The target was the toxin RelE2 from Burkholderiaceae: MTVTVEWTATALLNLADILDYVREQSPQGADTLAVEIQAKTGRIAADPKLFRVGRVRGTREAVVTENYLLVYRIVGDVAQILNVLHTRRQWPAHKGRR

The starting binder was an antibody Fv: VH: QVQLVQSGAEVKKPGASVKVSCKASGYNFLFHNMHWVRQAPGQGLEWMGRIQPLMGGTKYAPRLQDRVTMTRDTSTSTVYMELSSLRSEDTAVYYCARGDNDDVTGYHSLAYWGQGTTVTVSS VL: DVVMTQSPLSLPVTLGQPASISCKSSQSLVNSGGNTSLNWFQQRPGQSPRRLIYKVSNRASGVPDRFSGSGSGTDFTLKISRVEAEDVGVYYCMQGTSTSPTFGQGTRLEIK

Backbone model:
Amino acid sequence: MTVTVEWTATALLNLADILDYVREQSPQGADTLAVEIQAKTGRIAADPKLFRVGRVRGTREAVVTENYLLVYRIVGDVAQILNVLHTRRQWPAHKGRR
Amino acid sequence: QVQLVQSGAEVKKPGASVKVSCKASGYNFLFHNMHWVRQAPGQGLEWMGRIQPLMGGTKYAPRLQDRVTMTRDTSTSTVYMELSSLRSEDTAVYYCARGDNDDVTGYHSLAYWGQGTTVTVSS
Amino acid sequence: DVVMTQSPLSLPVTLGQPASISCKSSQSLVNSGGNTSLNWFQQRPGQSPRRLIYKVSNRASGVPDRFSGSGSGTDFTLKISRVEAEDVGVYYCMQGTSTSPTFGQGTRLEIK
């Protein structure tokens, strides 16, 4: 396996917000989600072209749960996680302000 | 203020293992990669690897990947570096250093450094 | 791996005079986003490294104006406009791309 998974700052911020939200409702649910994300990034590392071509040109999307997916791109030997998207309105209420 | 406080000096025999800790404070531990860099006596800096604390994902220098393991404990904001099958060449000061993340690259700098941990491997 | 080569390796300087340290990379450090992640660190005797410069030319917080960085592509320079006694130490460049970071060999600055 020659592909390393790296997270952008935006993706980490969004993931942390998601995990904090889920943890407030269910600490076990947050732990479960973290495990599932970790497993999906392992599959991306093993076969970075396995998952579908994404909505944005040059990206791919890997479904983690019915509510979440990972957006990533392949750059050389790196699979770069660009974002974690919530598929419903329960996207974390806090987002970057300008 | 950001602080990285490392565990104390270690003396080991060849073939043993060493585990060095780095406790972080003053920032959100989960948002920044933690890197390990070592420096043999009188020598330059050698990057060993890094860990992303939120998910625990690692990347190691190819020369060390068979012997190095990095872990973290999010409840104590602490990262660990373990180096096995020690050799005299592993005698060095080991530093943890906090990475600054970049939206495009994931790395771009090592902004804050621990005080260093001296590991001596003698036969 | 990206090889970082510094020169000179030893730099004796008279107090109050300028100093210049070169760092060259084996390949371009410009990433796909247009950023160049070239860093400079100072290590005073007996201390941990401290960041001086990031992204080629940005001074880290608390770093005096006499330190400046420049360069592009594969060729980079750290300058000290007027060397002071506290500047004694070893200076390292580092590339910080999305791959494995690598350091130059270090330049030892001494007051002669």

The site combined helical and strand surfaces of RelE2. Its helices supplied a largely nonpolar patch of Ala9, Leu12, Leu13, Leu15, Ala16, Leu19, Ala34 and Ile37, together with Asp20 and Gln38. Its strands supplied Thr4, Val5, Glu6, Trp7, Arg73, Val75, Val78 and Gln80, and Thr8 lay in a loop. Residues were numbered sequentially along each chain, without an antibody numbering scheme.

All structures and effects described here came from computational prediction, and none was measured. Each step was made on, and compared with, the best design up to that point, termed the baseline. The starting Fv could not be placed on the target with confidence.

In step 1, heavy-chain Arg50→Ala in CDR-H2 ranked worse than the baseline. The change reduced a long, positively charged side chain to a methyl group. Neither version had a reliable binding geometry, so no particular contact could be linked to the loss, and the arginine was kept.

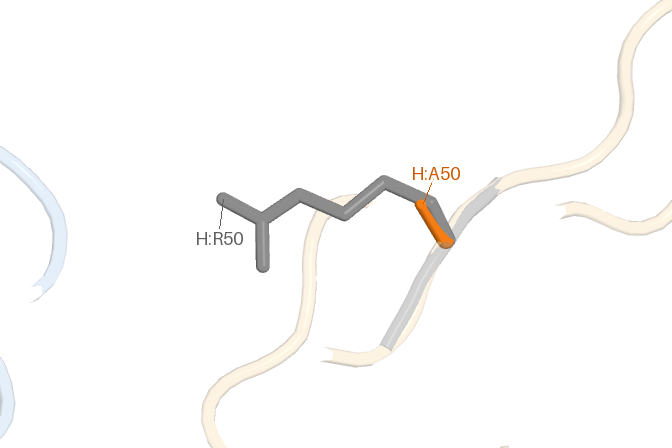
Heavy-chain Arg50→Ala, with the earlier binder overlaid on the new pose, the old side chain gray and the new one orange; target residues, blue in close-ups, were too distant to be drawn. Throughout, dashed lines are the polar contacts of just the one model drawn; the description keeps to bonds found in a majority of the models.

Step 2 tested heavy-chain Met55→Phe, also in CDR-H2, and predicted binding was reduced. Both side chains are hydrophobic, but a rigid ring may have been harder to accommodate than flexible methionine. The placement remained too uncertain to confirm this, and the change was dropped.

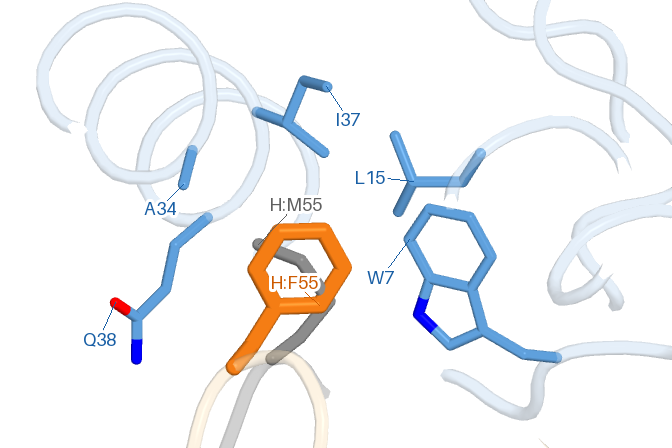
Heavy-chain Met55→Phe with target Trp7, Leu15, Ala34, Ile37 and Gln38.

Step 3 combined heavy-chain Leu54→Val in CDR-H2 with heavy-chain Asn101→Leu in CDR-H3. Predicted affinity decreased, and neither was retained. One change shortened a nonpolar side chain and the other replaced an amide with a hydrocarbon. Their effects could not be separated, and there were no dependable contacts to interpret.

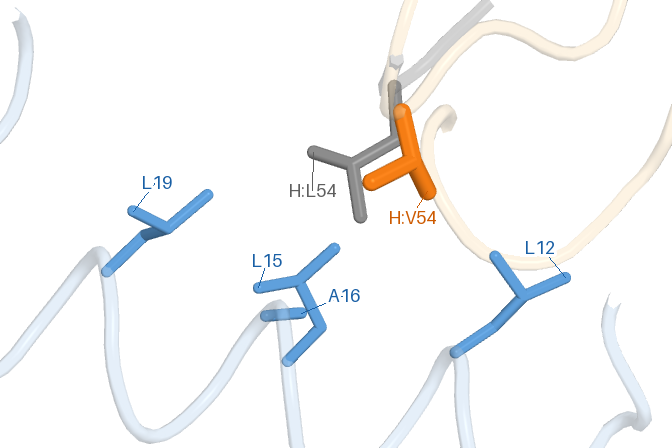
Heavy-chain Leu54→Val with target Leu12, Leu15, Ala16 and Leu19.

With heavy-chain Asp102→Gln in CDR-H3, step 4, computed binding went down. Glutamine removed the negative charge and lengthened the side chain by one carbon. The complex was still poorly defined and offered no explanation, and the baseline kept its aspartate.

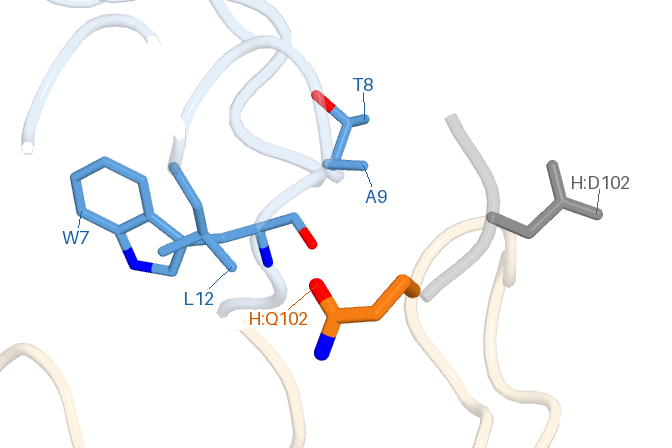
Heavy-chain Asp102→Gln beside target Trp7, Thr8, Ala9 and Leu12.

Step 5 paired heavy-chain Asn33→Pro in CDR-H1 with heavy-chain Thr105→Ile in CDR-H3. The variant ranked lower and was set aside. Both changes removed polar groups, and proline also restricts the backbone. Either could have altered a loop's shape, but the uncertain structures left the cause open.

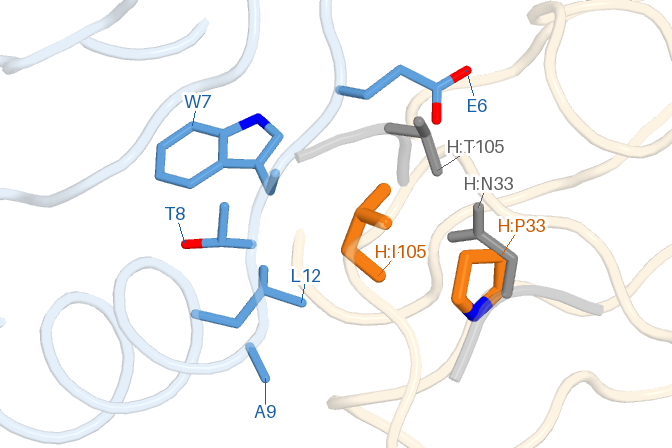
Heavy-chain Thr105→Ile and Asn33→Pro, with the earlier binder overlaid on the new pose, near target Glu6, Trp7, Thr8, Ala9 and Leu12.

Heavy-chain Arg50→Ile, in step 6, ranked worse and was not kept. Again no reliable orientation emerged. Since a small and a larger nonpolar replacement had now both fallen short, the position probably depended on the charge, reach or hydrogen bonding of arginine.

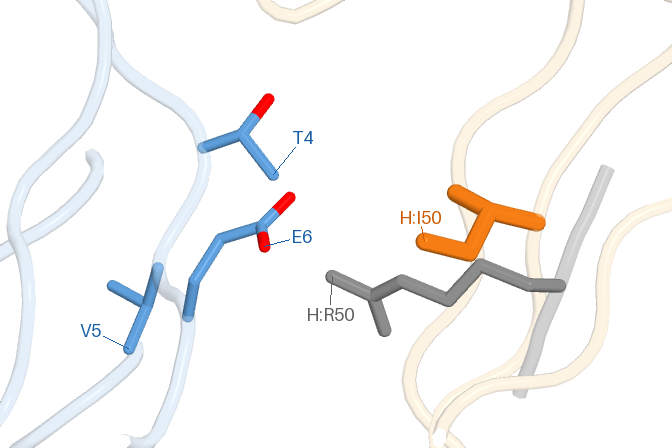
Heavy-chain Arg50→Ile with target Thr4, Val5 and Glu6.

Step 7 introduced light-chain Ser98→Glu in CDR-L3, and predicted affinity decreased. A small hydroxyl side chain gave way to a longer, charged one, which is costly to bury without a partner. Whether that applied here was unclear because the Fv still lacked a settled position. Serine was retained.

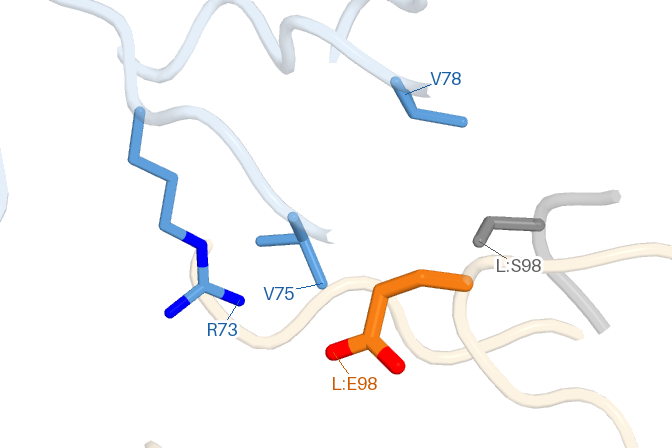
Light-chain Ser98→Glu with target Arg73, Val75 and Val78.

In step 8, heavy-chain Phe31→Leu in CDR-H1 ranked better and became the new baseline. The Fv now adopted a well-defined pose, with heavy-chain Leu31 resting against target Leu12 and Leu13. Leucine preserved the hydrophobic character of the position with less bulk, and plausibly fitted these helical side chains more readily than the flat aromatic ring had. As the only change, it could be credited with the gain.

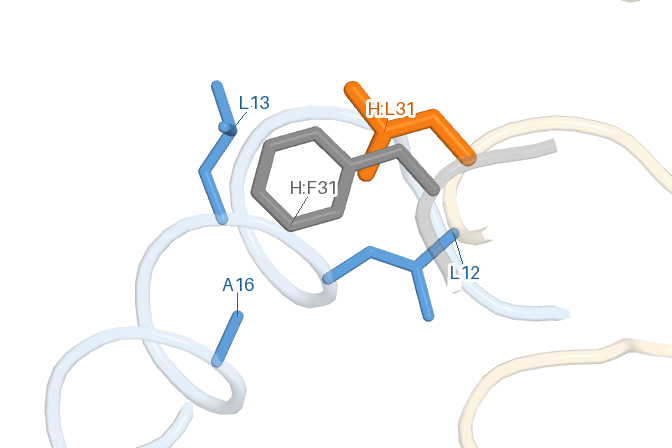
Heavy-chain Phe31→Leu beside target Leu12, Leu13 and Ala16.

Step 9 made two heavy-chain changes in CDR-H3, Asn101→Leu and Val104→Gly. Predicted binding was improved, and both were carried forward. Heavy-chain Asn101 had made no consistent contact, whereas the leucine packed against target Ala9. Heavy-chain Val104 had only grazed target Arg73, whereas the glycine backbone formed hydrogen bonds with target Arg73 and Gln80.

Neighbouring contacts also rearranged. Heavy-chain Asp103 gave up its packing and hydrogen bond with target Ala9. Heavy-chain Asp102 gained a backbone-to-backbone hydrogen bond to that alanine and settled against target Thr8, although it also approached the like-charged target Glu6. The conformational freedom of glycine may have let the loop present its backbone to the target. The same leucine had appeared in the lower-ranking pair of step 3, but neither change was tested alone.

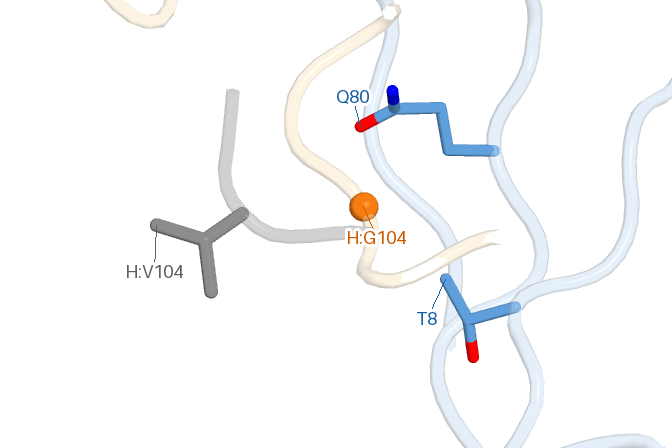
Heavy-chain Val104→Gly with target Thr8 and Gln80.

Step 10 combined heavy-chain Met55→His with light-chain Ser98→Pro. Computed binding went down sharply, and the baseline stood. Heavy-chain Met55 had nestled among target Trp7, Leu15, Ala34, Ile37 and Gln38. Histidine still met target Trp7 and Leu15, added a hydrogen bond to the tryptophan and kept the backbone bond to target Gln38, but lost the remaining packing. Light-chain Pro98 lay against target Thr4 and Val78, where serine had made no lasting contact.

Elsewhere, heavy-chain Arg50 lost its hydrogen bond to the backbone of target Val5, and heavy-chain Lys59 disengaged from target Thr4. A polar ring may have suited the hydrophobic patch poorly, or proline may have disturbed the fit along the strand.

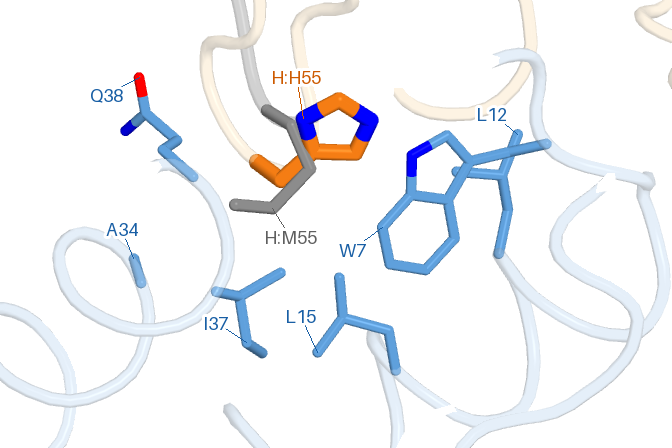
Heavy-chain Met55→His among target Trp7, Leu12, Leu15, Ala34, Ile37 and Gln38.

In step 11, heavy-chain Leu30→Arg in CDR-H1 accompanied heavy-chain Thr58→Asn in CDR-H2. Predicted affinity increased, and both entered the baseline. The leucine had merely brushed target Leu12, while the arginine reached target Asp20 and formed a salt bridge. Heavy-chain position 58 had no persistent target contact before or after. Charge pairing beside the hydrophobic patch was therefore the likelier source of the gain, although the arginine was not tested separately.

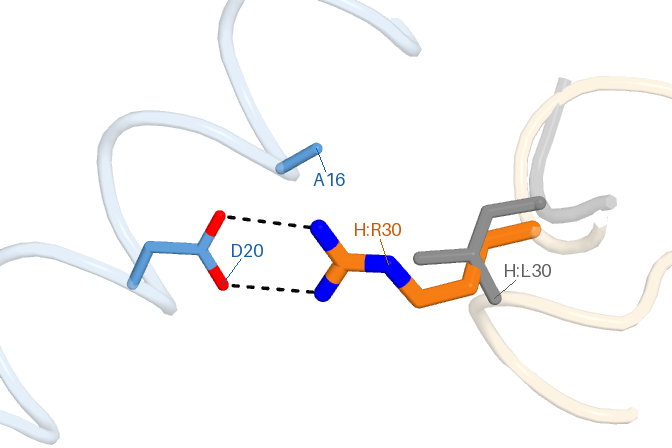
Heavy-chain Leu30→Arg with target Ala16 and Asp20.

Step 12, heavy-chain Leu101→Phe with light-chain Ser32→Ala in CDR-L1, ranked lower and was discarded. The phenylalanine leaned on target Thr8, whereas leucine had met target Ala9. Heavy-chain Asp102 lost its backbone bond to that alanine, while heavy-chain Asp103 packed against it and hydrogen-bonded to the backbones of target Ala9 and Thr10. This partly reversed the rearrangement of step 9, suggesting that the ring favored a less suitable loop position. The light-chain change also removed a marginal contact with target Val75 and may have contributed.

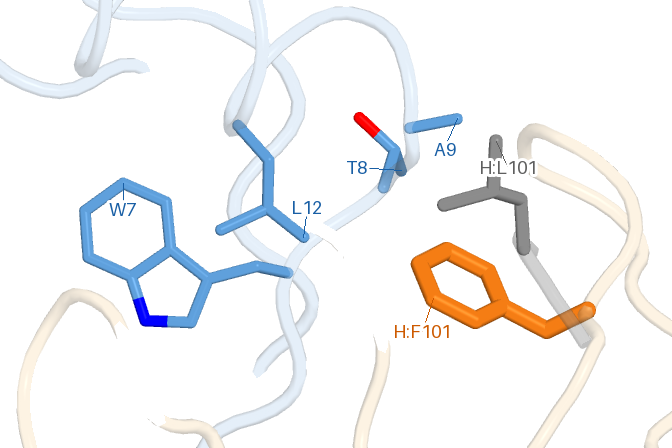
Heavy-chain Leu101→Phe beside target Trp7, Thr8, Ala9 and Leu12.

Step 13 altered adjacent heavy-chain residues, Leu101→Ile and Asp102→Met. The variant ranked far worse, and neither change was kept. Isoleucine, which branches closer to the backbone than leucine, did not maintain the contact with target Ala9. Methionine preserved the backbone bond to that alanine and packed against target Glu6 and Trp7, but lacked the hydrogen bond that aspartate had made to target Gln80. Heavy-chain Arg50 also lost its bond to target Val5. The added packing apparently did not make up for these losses.

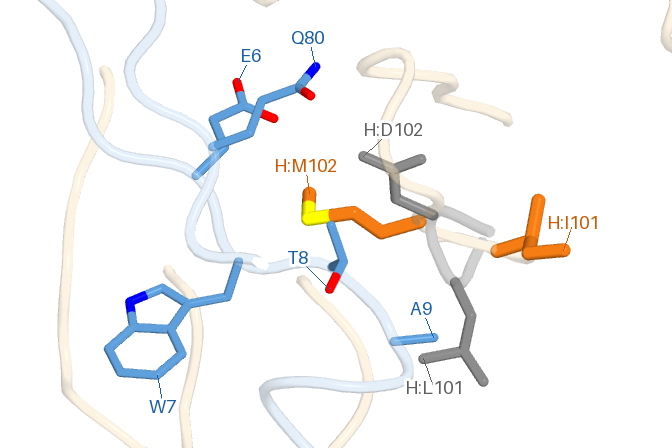
Heavy-chain Asp102→Met and Leu101→Ile with target Glu6, Trp7, Thr8, Ala9 and Gln80.

With heavy-chain Arg30→Leu and Met55→Phe, in step 14, predicted binding was greatly reduced, and the baseline was retained. Restoring leucine traded the salt bridge with target Asp20 for a glancing contact with target Leu12. Phenylalanine packed against the same residues as methionine, but the backbone hydrogen bond to target Gln38 disappeared.

The Fv also shifted, breaking the contacts of heavy-chain Arg50, Gln52 and Lys59 with target Val5, Leu12 and Thr4, respectively. Target Glu6 gained packing from heavy-chain Asp102 and a backbone hydrogen bond from heavy-chain Gly104, but now lay near the negative charge of heavy-chain Asp103. In view of steps 2 and 11, both changes probably contributed to the decline.

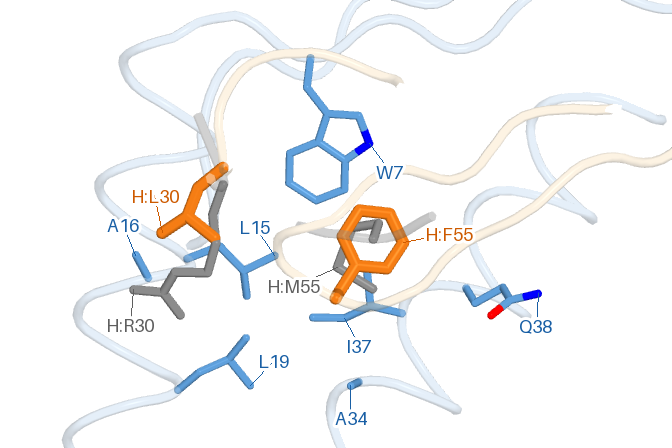
Heavy-chain Met55→Phe and Arg30→Leu with target Trp7, Leu15, Ala16, Leu19, Ala34, Ile37 and Gln38.

Step 15 paired heavy-chain Arg50→Tyr with light-chain Ser32→Thr. Computed binding went down, and the pair was dropped. Arginine had formed a salt bridge with target Glu6 as well as its hydrogen bond to the backbone of target Val5. Tyrosine only skimmed target Thr4 and Glu6, and heavy-chain Met55 lost its packing against target Trp7. Light-chain Thr32 touched target Val75 as lightly as serine had. Loss of the arginine's polar contacts was the more plausible cause, in agreement with steps 1 and 6.

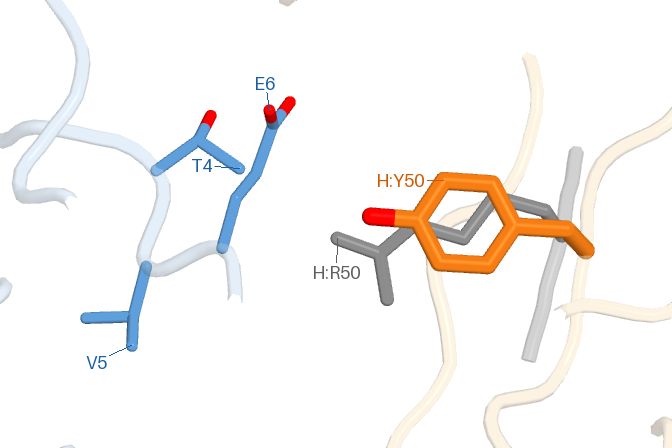
Heavy-chain Arg50→Tyr beside target Thr4, Val5 and Glu6.

Step 16 combined heavy-chain Met55→Val with heavy-chain Gly106→Tyr in CDR-H3. Predicted binding was essentially unchanged, so the baseline was not replaced. Of the methionine's partners, the shorter valine reached only target Trp7. Tyrosine, like glycine before it, made minimal contact with target Gln80, and heavy-chain Gly104 lost its backbone bond to that glutamine. The contacts did not explain why these losses were tolerated.

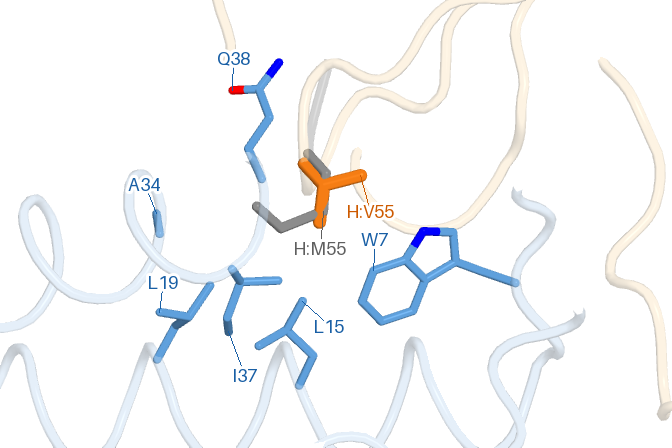
Heavy-chain Met55→Val with target Trp7, Leu15, Leu19, Ala34, Ile37 and Gln38.

The best design overall was that of step 11, which carried heavy-chain Leu30→Arg, Phe31→Leu, Thr58→Asn, Asn101→Leu and Val104→Gly with an unaltered light chain. It ranked far better than the starting Fv, and its interface was predicted with confidence.

Its sequence was: VH: QVQLVQSGAEVKKPGASVKVSCKASGYNFRLHNMHWVRQAPGQGLEWMGRIQPLMGGNKYAPRLQDRVTMTRDTSTSTVYMELSSLRSEDTAVYYCARGDLDDGTGYHSLAYWGQGTTVTVSS VL: DVVMTQSPLSLPVTLGQPASISCKSSQSLVNSGGNTSLNWFQQRPGQSPRRLIYKVSNRASGVPDRFSGSGSGTDFTLKISRVEAEDVGVYYCMQGTSTSPTFGQGTRLEIK

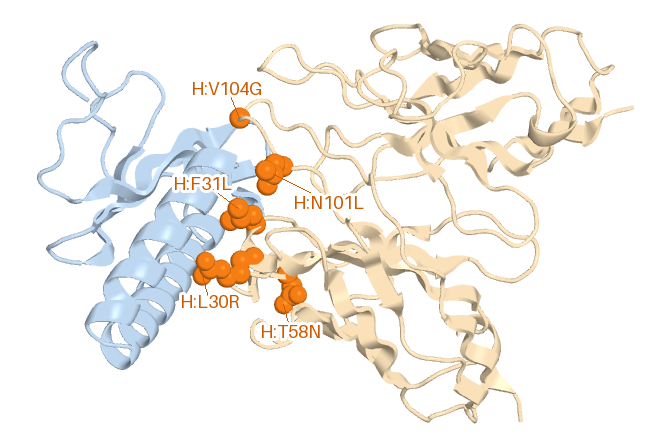
The final complex, with RelE2 in pale blue, the Fv in pale orange and the side chains that differed from the start as orange spheres.

Taken together, the predictions favored aliphatic side chains against the RelE2 helices: heavy-chain Leu31 on target Leu12 and Leu13, heavy-chain Leu54 on target Leu12, Leu15 and Ala16, and heavy-chain Leu101 on target Ala9. Heavy-chain Met55 occupied the patch around target Trp7, Leu15 and Ile37, although valine was tolerated in one pairing. They also favored long, positive side chains opposite the acidic residues, with heavy-chain Arg50 at target Glu6 and heavy-chain Arg30 at target Asp20. In CDR-H3, the preferred arrangement used heavy-chain Asp102 and a flexible Gly104 to hydrogen-bond with target Ala9, Arg73 and Gln80. Heavy-chain Gln52 added packing on target Leu12, while heavy-chain Lys59 and light-chain Thr99 met the strand at target Thr4.

The predictions disfavored replacing heavy-chain Arg50 or Asp102, placing phenylalanine at heavy-chain position 31 or 55, and placing glutamate at light-chain position 98. Evidence from paired changes alone also weighed against histidine at heavy-chain position 55, phenylalanine or isoleucine at heavy-chain position 101, and proline at light-chain position 98. Added packing was not rewarded when the polar contacts along the target strand from Thr4 to Glu6 were disrupted.